A helical minibinder against an AbiEi antitoxin

The starting design is a 78-residue minibinder that lays its second and third helices against an AbiEi antitoxin, a transcriptional regulator from a type IV toxin-antitoxin system of Gammaproteobacteria. Every structure and effect on binding described here is computed, not measured.

Target sequence, possibly a single domain: MIIGNNPTKLSKLTIIISMNSVQIPLQGHIFNHSTLTALLKDYARPNDKISDMLAKAELLPLKKGLYTLGGKAAWSVSRGLAANHLHGPSYVSREWMLAYYGWMTERVEEVTSMCLERSRHVSTALGRFSYAAIPARYYATGLTFVQEGDVAFMAATPEKALCDVLVATPRLRIQSVSAMQDYLLENLRLEESDLHSLDAARLHTCAQSGYKTAMLAHLCQLVEALQHD

Starting binder: MKKAKKLFQAWEKKLEEIKDEEDKESYSFLYDFYIELFNEIKELNKKNKKIAKAQFKLLATFLIEHIELIEEVLKKEK

Predicted structure:
Amino acid sequence: MIIGNNPTKLSKLTIIISMNSVQIPLQGHIFNHSTLTALLKDYARPNDKISDMLAKAELLPLKKGLYTLGGKAAWSVSRGLAANHLHGPSYVSREWMLAYYGWMTERVEEVTSMCLERSRHVSTALGRFSYAAIPARYYATGLTFVQEGDVAFMAATPEKALCDVLVATPRLRIQSVSAMQDYLLENLRLEESDLHSLDAARLHTCAQSGYKTAMLAHLCQLVEALQHD
Amino acid sequence: MKKAKKLFQAWEKKLEEIKDEEDKESYSFLYDFYIELFNEIKELNKKNKKIAKAQFKLLATFLIEHIELIEEVLKKEK
């Protein structure tokens, strides 16, 4: 069943939270415990109120000390922001961010991130999240903030997200520019127009970090050739 | 902004304690990256304080997480 949005019910939930001395636009937000306590400072017993909200599924725990809104309000929670908080330091990247940019033809359900330490998979009320560990010099290339309403999350640029797909794919060996083009168009099913939109200088910065440099050099050469045509 | 400056100072102090040169170089490189990011957010703050506020908040979270990673490195060195 495709779940339809019912604005009247979502509006009532927002009003109820506001009437309970919480005056924030709560959609899209992730809360740690101290933030919740501050938002409930006008309550005589904020921790009792938090426990009550958890019991009623008005709050959902994502992990110890981290919460989001439950019910229909959960529909507007930023999964990118959740990914940044569930296991960090990290940034959202790979297939999920390429889909976010509109490059993927299929829906990407798992939120894919890169991190500095301890690759892992995490399942939550907001869905599945994965983290692939990478070296520090490569990590610190091609990052940007993405704004979603009142919140921001850290993500890869399109150039870095594509690099991250390649470096995170097990046993991938692309040994020529021609093989790179075939992989991107046939296996990843990207369009040439997407490749034309890449910034060659940003891509070079990512590719020259010392991680998987030979493979990523083929990507750089391909993009440069496409932009000279 | 004030919180980020304190966190950068804490990071610098922890960096000086790292004995392994490869780890020290990696976290020094990340430090410089986050300093550059902080400066970019300061420029954004001149144009849009609401957007910059969200980015400063996330930056502080990342700085705390990096300091925690350095503390784990220091524990392993003992």
């Amino acid at each position: 069943m495709i779940i339809g949005n019912n604005p009247t019910k979502l509006s009532k939930l927002t009003i109820i939270i506001s009437m309970n001395s919480v005056q924030i636009p709560l959609q899209g937000h992730i809360f740690n415990h101290s933030t919740l306590t501050a938002l409930l400072k006008d309550y005589a017993r904020p921790n009792d109120k938090i426990s009550d909200m958890l019991a009623k599924a008005e709050l959902l725990p994502l992990k110890k000390g981290l919460y989001t809104l439950g019910g229909k309000a959960a529909w507007s929670v930023s999964r990118g922001l959740a990914a940044n908080h569930l296991h960090g330091p990290s940034y959202v990247s790979r297939e999920w961010m390429l889909a976010y940019y509109g490059w993927m033809t299929e829906r990407v359900e798992e939120v894919t991130s890169m991190c500095l330490e301890r690759s892992r998979h995490v399942s939550t009320a907001l869905g599945r999240f994965s983290y692939a560990a990478i070296p520090a010099r490569y990590y610190a290339t091609g990052l940007t903030f993405v704004q979603e309403g009142d919140v921001a999350f850290m993500a890869a640029t399109p150039e870095k997200a594509l690099c991250d797909v390649l470096v995170a794919t097990p046993r991938l060996r692309i040994q020529s520019v021609s093989a790179m083009q075939d992989y991107l168009l046939e296996n990843l099913r990207l369009e040439e127009s997407d490749l034309h939109s890449l910034d060659a200088a940003r891509l070079h910065t990512c590719a020259q970090s010392g991680y998987k440099t030979a493979m990523l050099a083929h990507l750089c050469q391909l993009v440069e050739a496409l932009q000279h045509d | 902004m004030k919180k980020a400056k304190k966190l950068f100072q804490a990071w610098e102090k922890k960096l000086e304690e790292i004995k392994d040169e490869e780890d020290k170089e990696s976290y020094s490189f990340l430090y410089d990256f986050y300093i550059e990011l902080f400066n970019e957010i300061k420029e954004l703050n001149k144009k849009n304080k609401k957007i910059a506020k969200a980015q400063f908040k996330l930056l502080a979270t990342f700085l705390i997480e990096h300091i925690e990673l350095i503390e784990e490195v220091l524990k392993k060195e003992k």

On binder helix 2, F29, L30 and F33 cover the target from A136 to L143. Binder L37 and I41 join Q55 and L58 of helix 3 around target F145, a strand residue. Farther along helix 3, F62, E65, H66 and L69 gather around P89 in a target loop. Each step mutates the parent, meaning the best design so far.

Q55N+H66M changes two helix 3 residues: Q55 rests on target F145, and H66 on target P89 and L116. Is the variant predicted to retain less affinity than the parent? Yes, far less, so the parent stays. Both replacements keep those partners, while binder L58 loses target M154. The contacts hardly explain so large a drop, and neither mutation can be blamed alone.

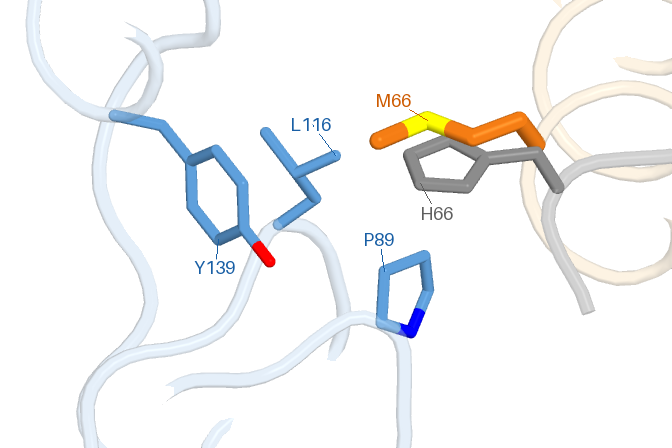
H66M is shown with the old side chain gray, the new one orange, and target P89, L116 and Y139 blue. In every panel, a dashed line is a polar contact in that particular model; only those that persist from model to model count as bonds in the text.

L37A+H66Q trims a helix 2 leucine lying against target F145 and replaces the same histidine. Does the pair raise, lower or preserve predicted binding? It lowers it sharply and is dropped. A37 has no lasting contact, Q66 keeps only target P89, and the binder shifts position. Lost packing at either site could be responsible.

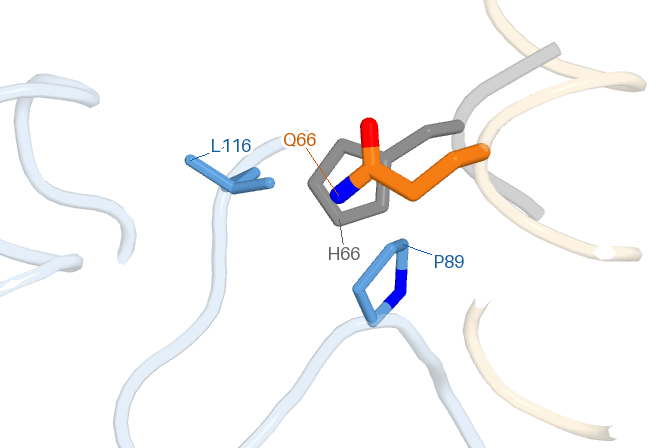
H66Q is shown beside target P89 and L116.

S26D replaces a helix 2 serine that grazes target A136. Which is expected to bind more strongly, variant or parent? The variant, which becomes the new parent. D26 settles against target A136 and forms a salt bridge with R137. A negative charge beside that arginine probably accounts for the gain.

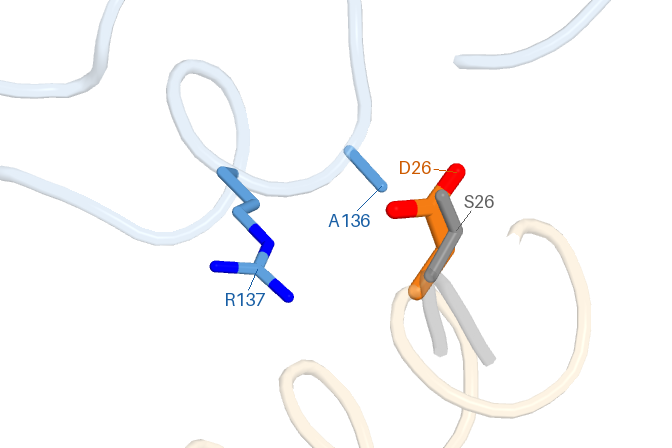
S26D is shown with target A136 and R137.

E65P replaces a helix 3 glutamate lying across target G88 and P89. In modelled binding, is this an improvement or a regression? A large regression, and it is discarded. P65 keeps only target P89. Elsewhere the binder gains contacts with target Y139 and A152 but loses others with H85, L116 and M154. Proline cannot donate a backbone hydrogen bond, so it may distort the helix.

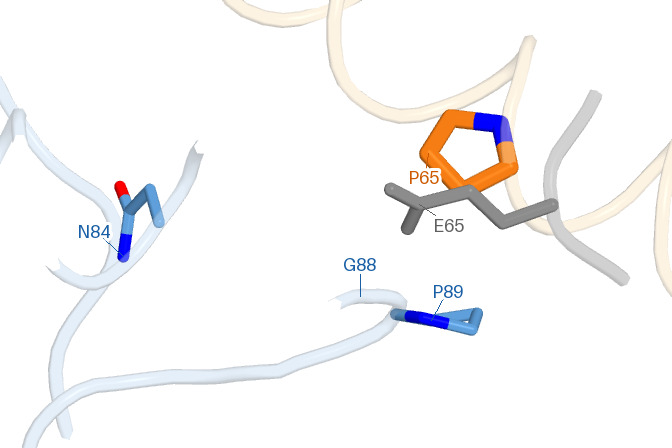
E65P is shown near target N84, G88 and P89.

L30F enlarges a helix 2 leucine that now touches target L116 and A136. Is the variant predicted to be tighter or looser? Much looser, so leucine stays. F30 keeps both partners and adds target Y139 and A140. The added contacts do not explain the loss, though the ring may be too bulky to sit comfortably.

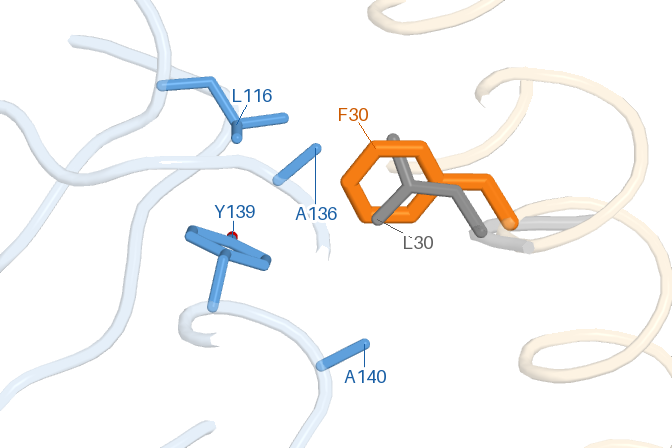
L30F is shown among target L116, A136, Y139 and A140.

K50M replaces a helix 3 lysine that forms a salt bridge with target D150. Is it expected to improve, impair or maintain binding? It likely maintains it, and the parent is unchanged. M50 only brushes D150, suggesting that this charge pair contributes little.

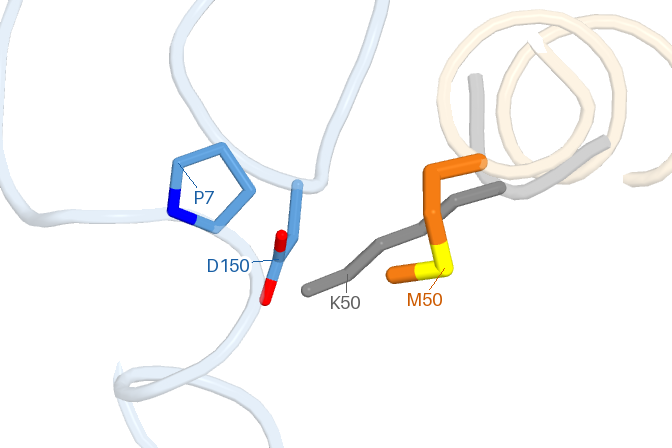
K50M is shown with target P7 and D150.

F29L removes a helix 2 ring that leans on target R137 and A140. Does the variant retain less predicted affinity? No, about the same, and it is not adopted. L29 keeps R137 but loses A140, and binder E25 now meets R137 too. An aromatic ring seems unnecessary here.

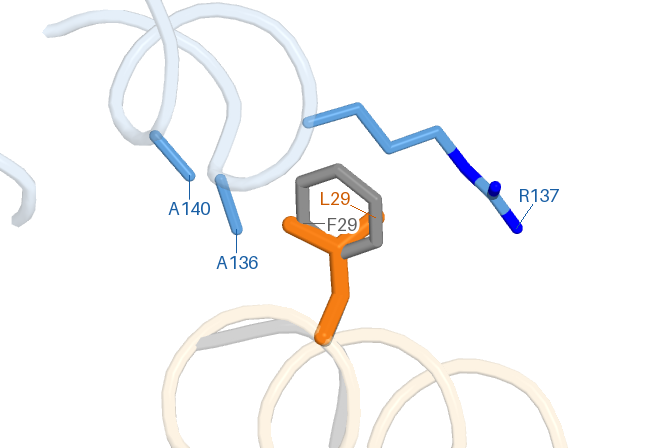
F29L is shown beside target A136, R137 and A140.

Q55M makes the glutamine on target F145 nonpolar. Does it raise, lower or preserve computed binding? It preserves it, and Q55 stays. M55 touches target F145 and A152, while nearby binder residues gain some contacts and lose others. Extra hydrophobicity here apparently brings no net benefit.

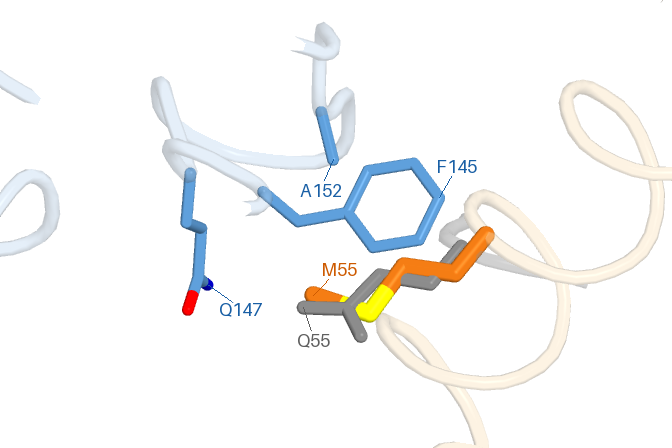
Q55M is shown with target F145, Q147 and A152.

F33A+L58I alters both contacting helices: F33 sits on target A140 and L143, and L58 on target F145, F153 and M154. Which is predicted to bind more strongly, variant or parent? The variant, so both mutations join S26D in the parent. A33 keeps A140, while I58 touches target L81 and F145. Binder L30 gains target Y139 and A140, and binder Y34 reaches M154, although binder F29, T61 and H66 lose some packing. Removing the ring may let helix 2 settle differently, but the credit cannot be divided between the mutations.

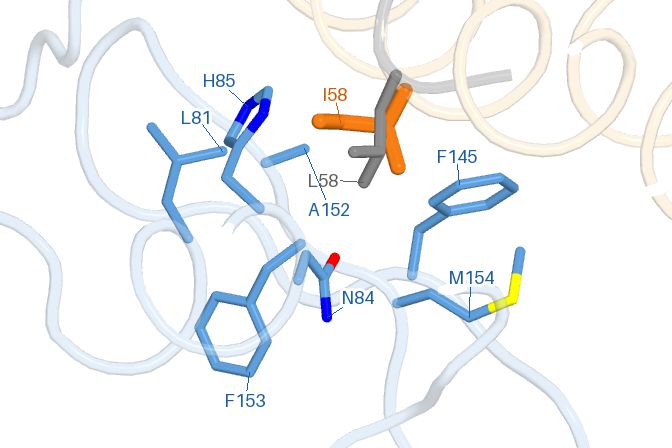
L58I is shown among target L81, N84, H85, F145, A152, F153 and M154.

F29A cuts back the phenylalanine that now rests only on target R137. In predicted binding, is this an improvement or a regression? Neither; it performs on par, and the parent stands. A29 merely skims target R137 and A140, again suggesting that this position carries little of the interface.

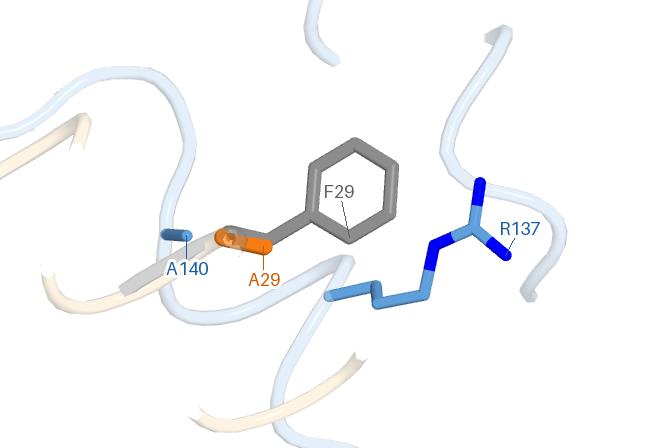
F29A is shown with target R137 and A140.

L59Y replaces a helix 3 leucine that contacts target F145 in the parent. Is the variant modelled as tighter or looser? Far looser, and it is set aside. Y59 finds no stable partner and the binder moves: its E40 meets target F145, while contacts with target A136 and V151 are lost. The larger, hydroxyl-bearing ring probably does not fit where leucine does.

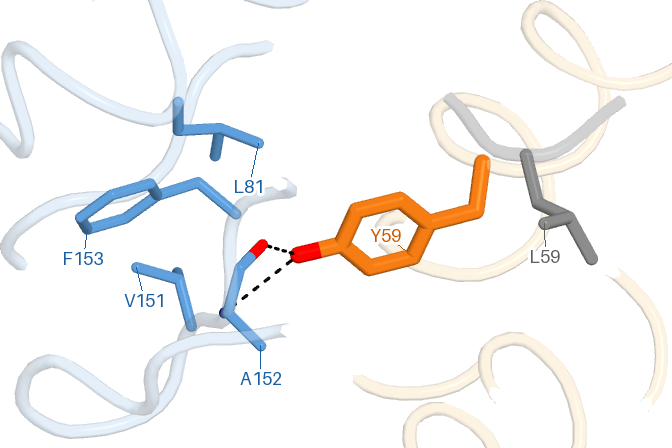
L59Y is shown near target L81, V151, A152 and F153, with the old binder laid onto the new pose.

T61D+F62K puts charges into helix 3, where T61 grazes target H85 and F62 covers target N84, P89, S90 and M154. Is the pair expected to improve, impair or maintain binding? It likely maintains it and is not carried forward. D61 remains marginal. K62 lies against N84 and M154 and hydrogen-bonds to the backbone of N84 and S90, while binder E25 gains a salt bridge with target R137. These polar contacts may offset the lost ring.

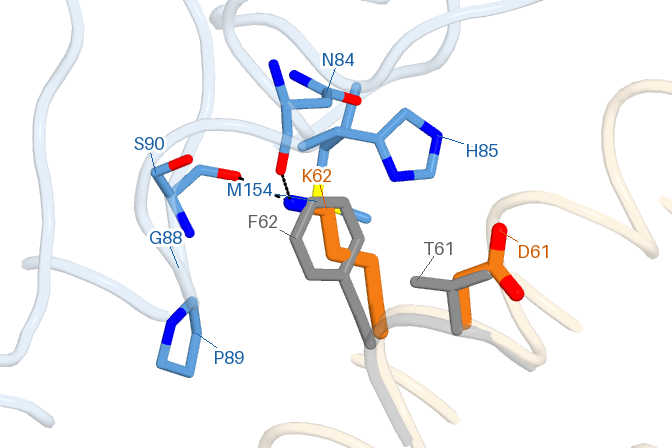
T61D+F62K is shown with target N84, H85, G88, P89, S90 and M154.

F29Y+Q55S changes the ring on target R137 and the glutamine on target F145. Is the variant predicted to retain less affinity? No, roughly the same, and the parent remains. Y29 adds a hydrogen bond to R137, and S55 still reaches F145. Both positions seem tolerant, which hints that H66M is the costlier half of the first step.

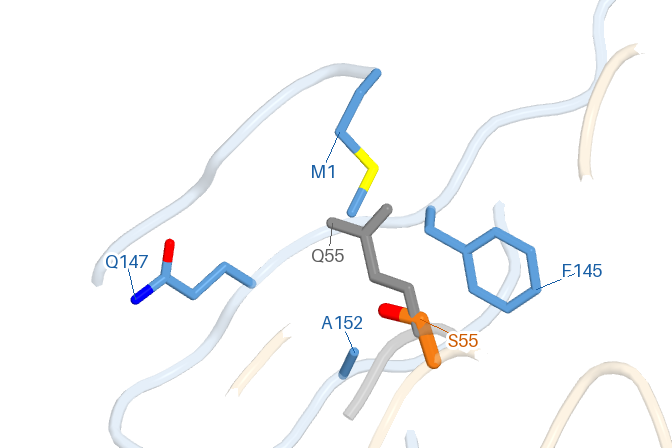
Q55S is shown with target M1, F145, Q147 and A152.

E25W+L69R replaces a helix 2 glutamate at the fringe of target R137 and a helix 3 leucine on target P89, L116 and E117. Does the pair raise, lower or preserve predicted binding? It preserves it, and neither mutation is kept. W25 stays peripheral. R69 holds P89 and L116 and forms a salt bridge with E117, while binder E22 and D26 pair with R137. Competition from water may limit what these charge pairs add.

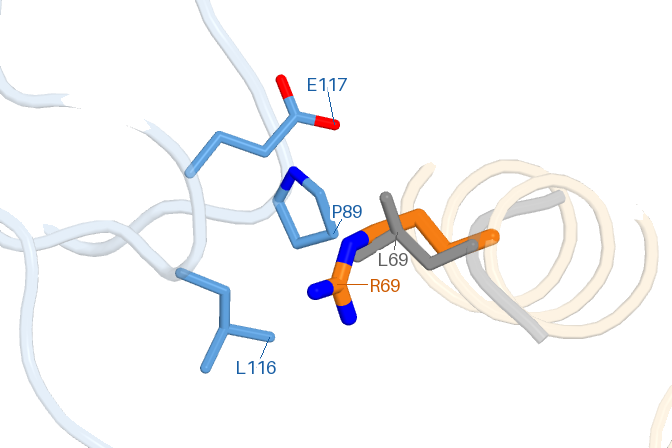
L69R is shown beside target P89, L116 and E117.

L69Q swaps that same leucine for a neutral, polar side chain. Which is expected to bind more strongly, variant or parent? Neither; they look equivalent, and leucine stays. Q69 touches only target P89, so this position's contacts with L116 and E117 appear dispensable.

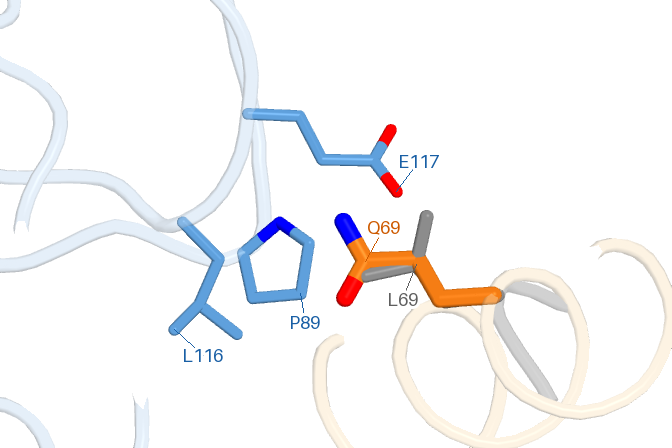
L69Q is shown with target P89, L116 and E117.

The best design is S26D+F33A+L58I. It is predicted to bind far better than the starting design, and its interface is modelled with confidence.

Final binder: MKKAKKLFQAWEKKLEEIKDEEDKEDYSFLYDAYIELFNEIKELNKKNKKIAKAQFKILATFLIEHIELIEEVLKKEK

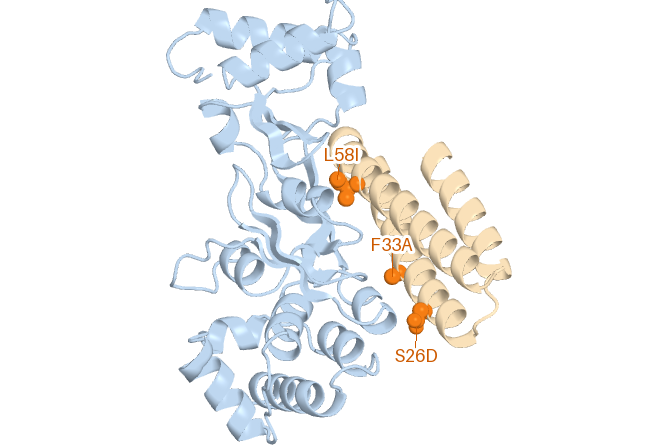
The final complex is shown with the target pale blue, the binder pale orange and the side chains that differ from the start as orange spheres.

The predictions favor aliphatic side chains around target F145, supplied by binder L37, I41, I58 and L59. Against the target helix spanning A136 to A140, they favor leucine at binder position 30 and alanine at 33, the latter tested only together with I58. Aspartate at binder position 26 is favored near target R137, although its salt bridge comes and goes and is absent from the final model. Around target P89, the safer choice is an unbroken helix that keeps binder H66, though that histidine is only ever changed alongside another residue.

Binder positions 29, 50 and 69 accept the alternatives tried, 55 accepts methionine or, in a pair, serine, and 62 accepts lysine alongside D61. The predictions disfavor proline at 65 and the aromatic replacements at 30 and 59, and they caution against trimming L37. Extra contacts or salt bridges do not by themselves ensure stronger predicted binding.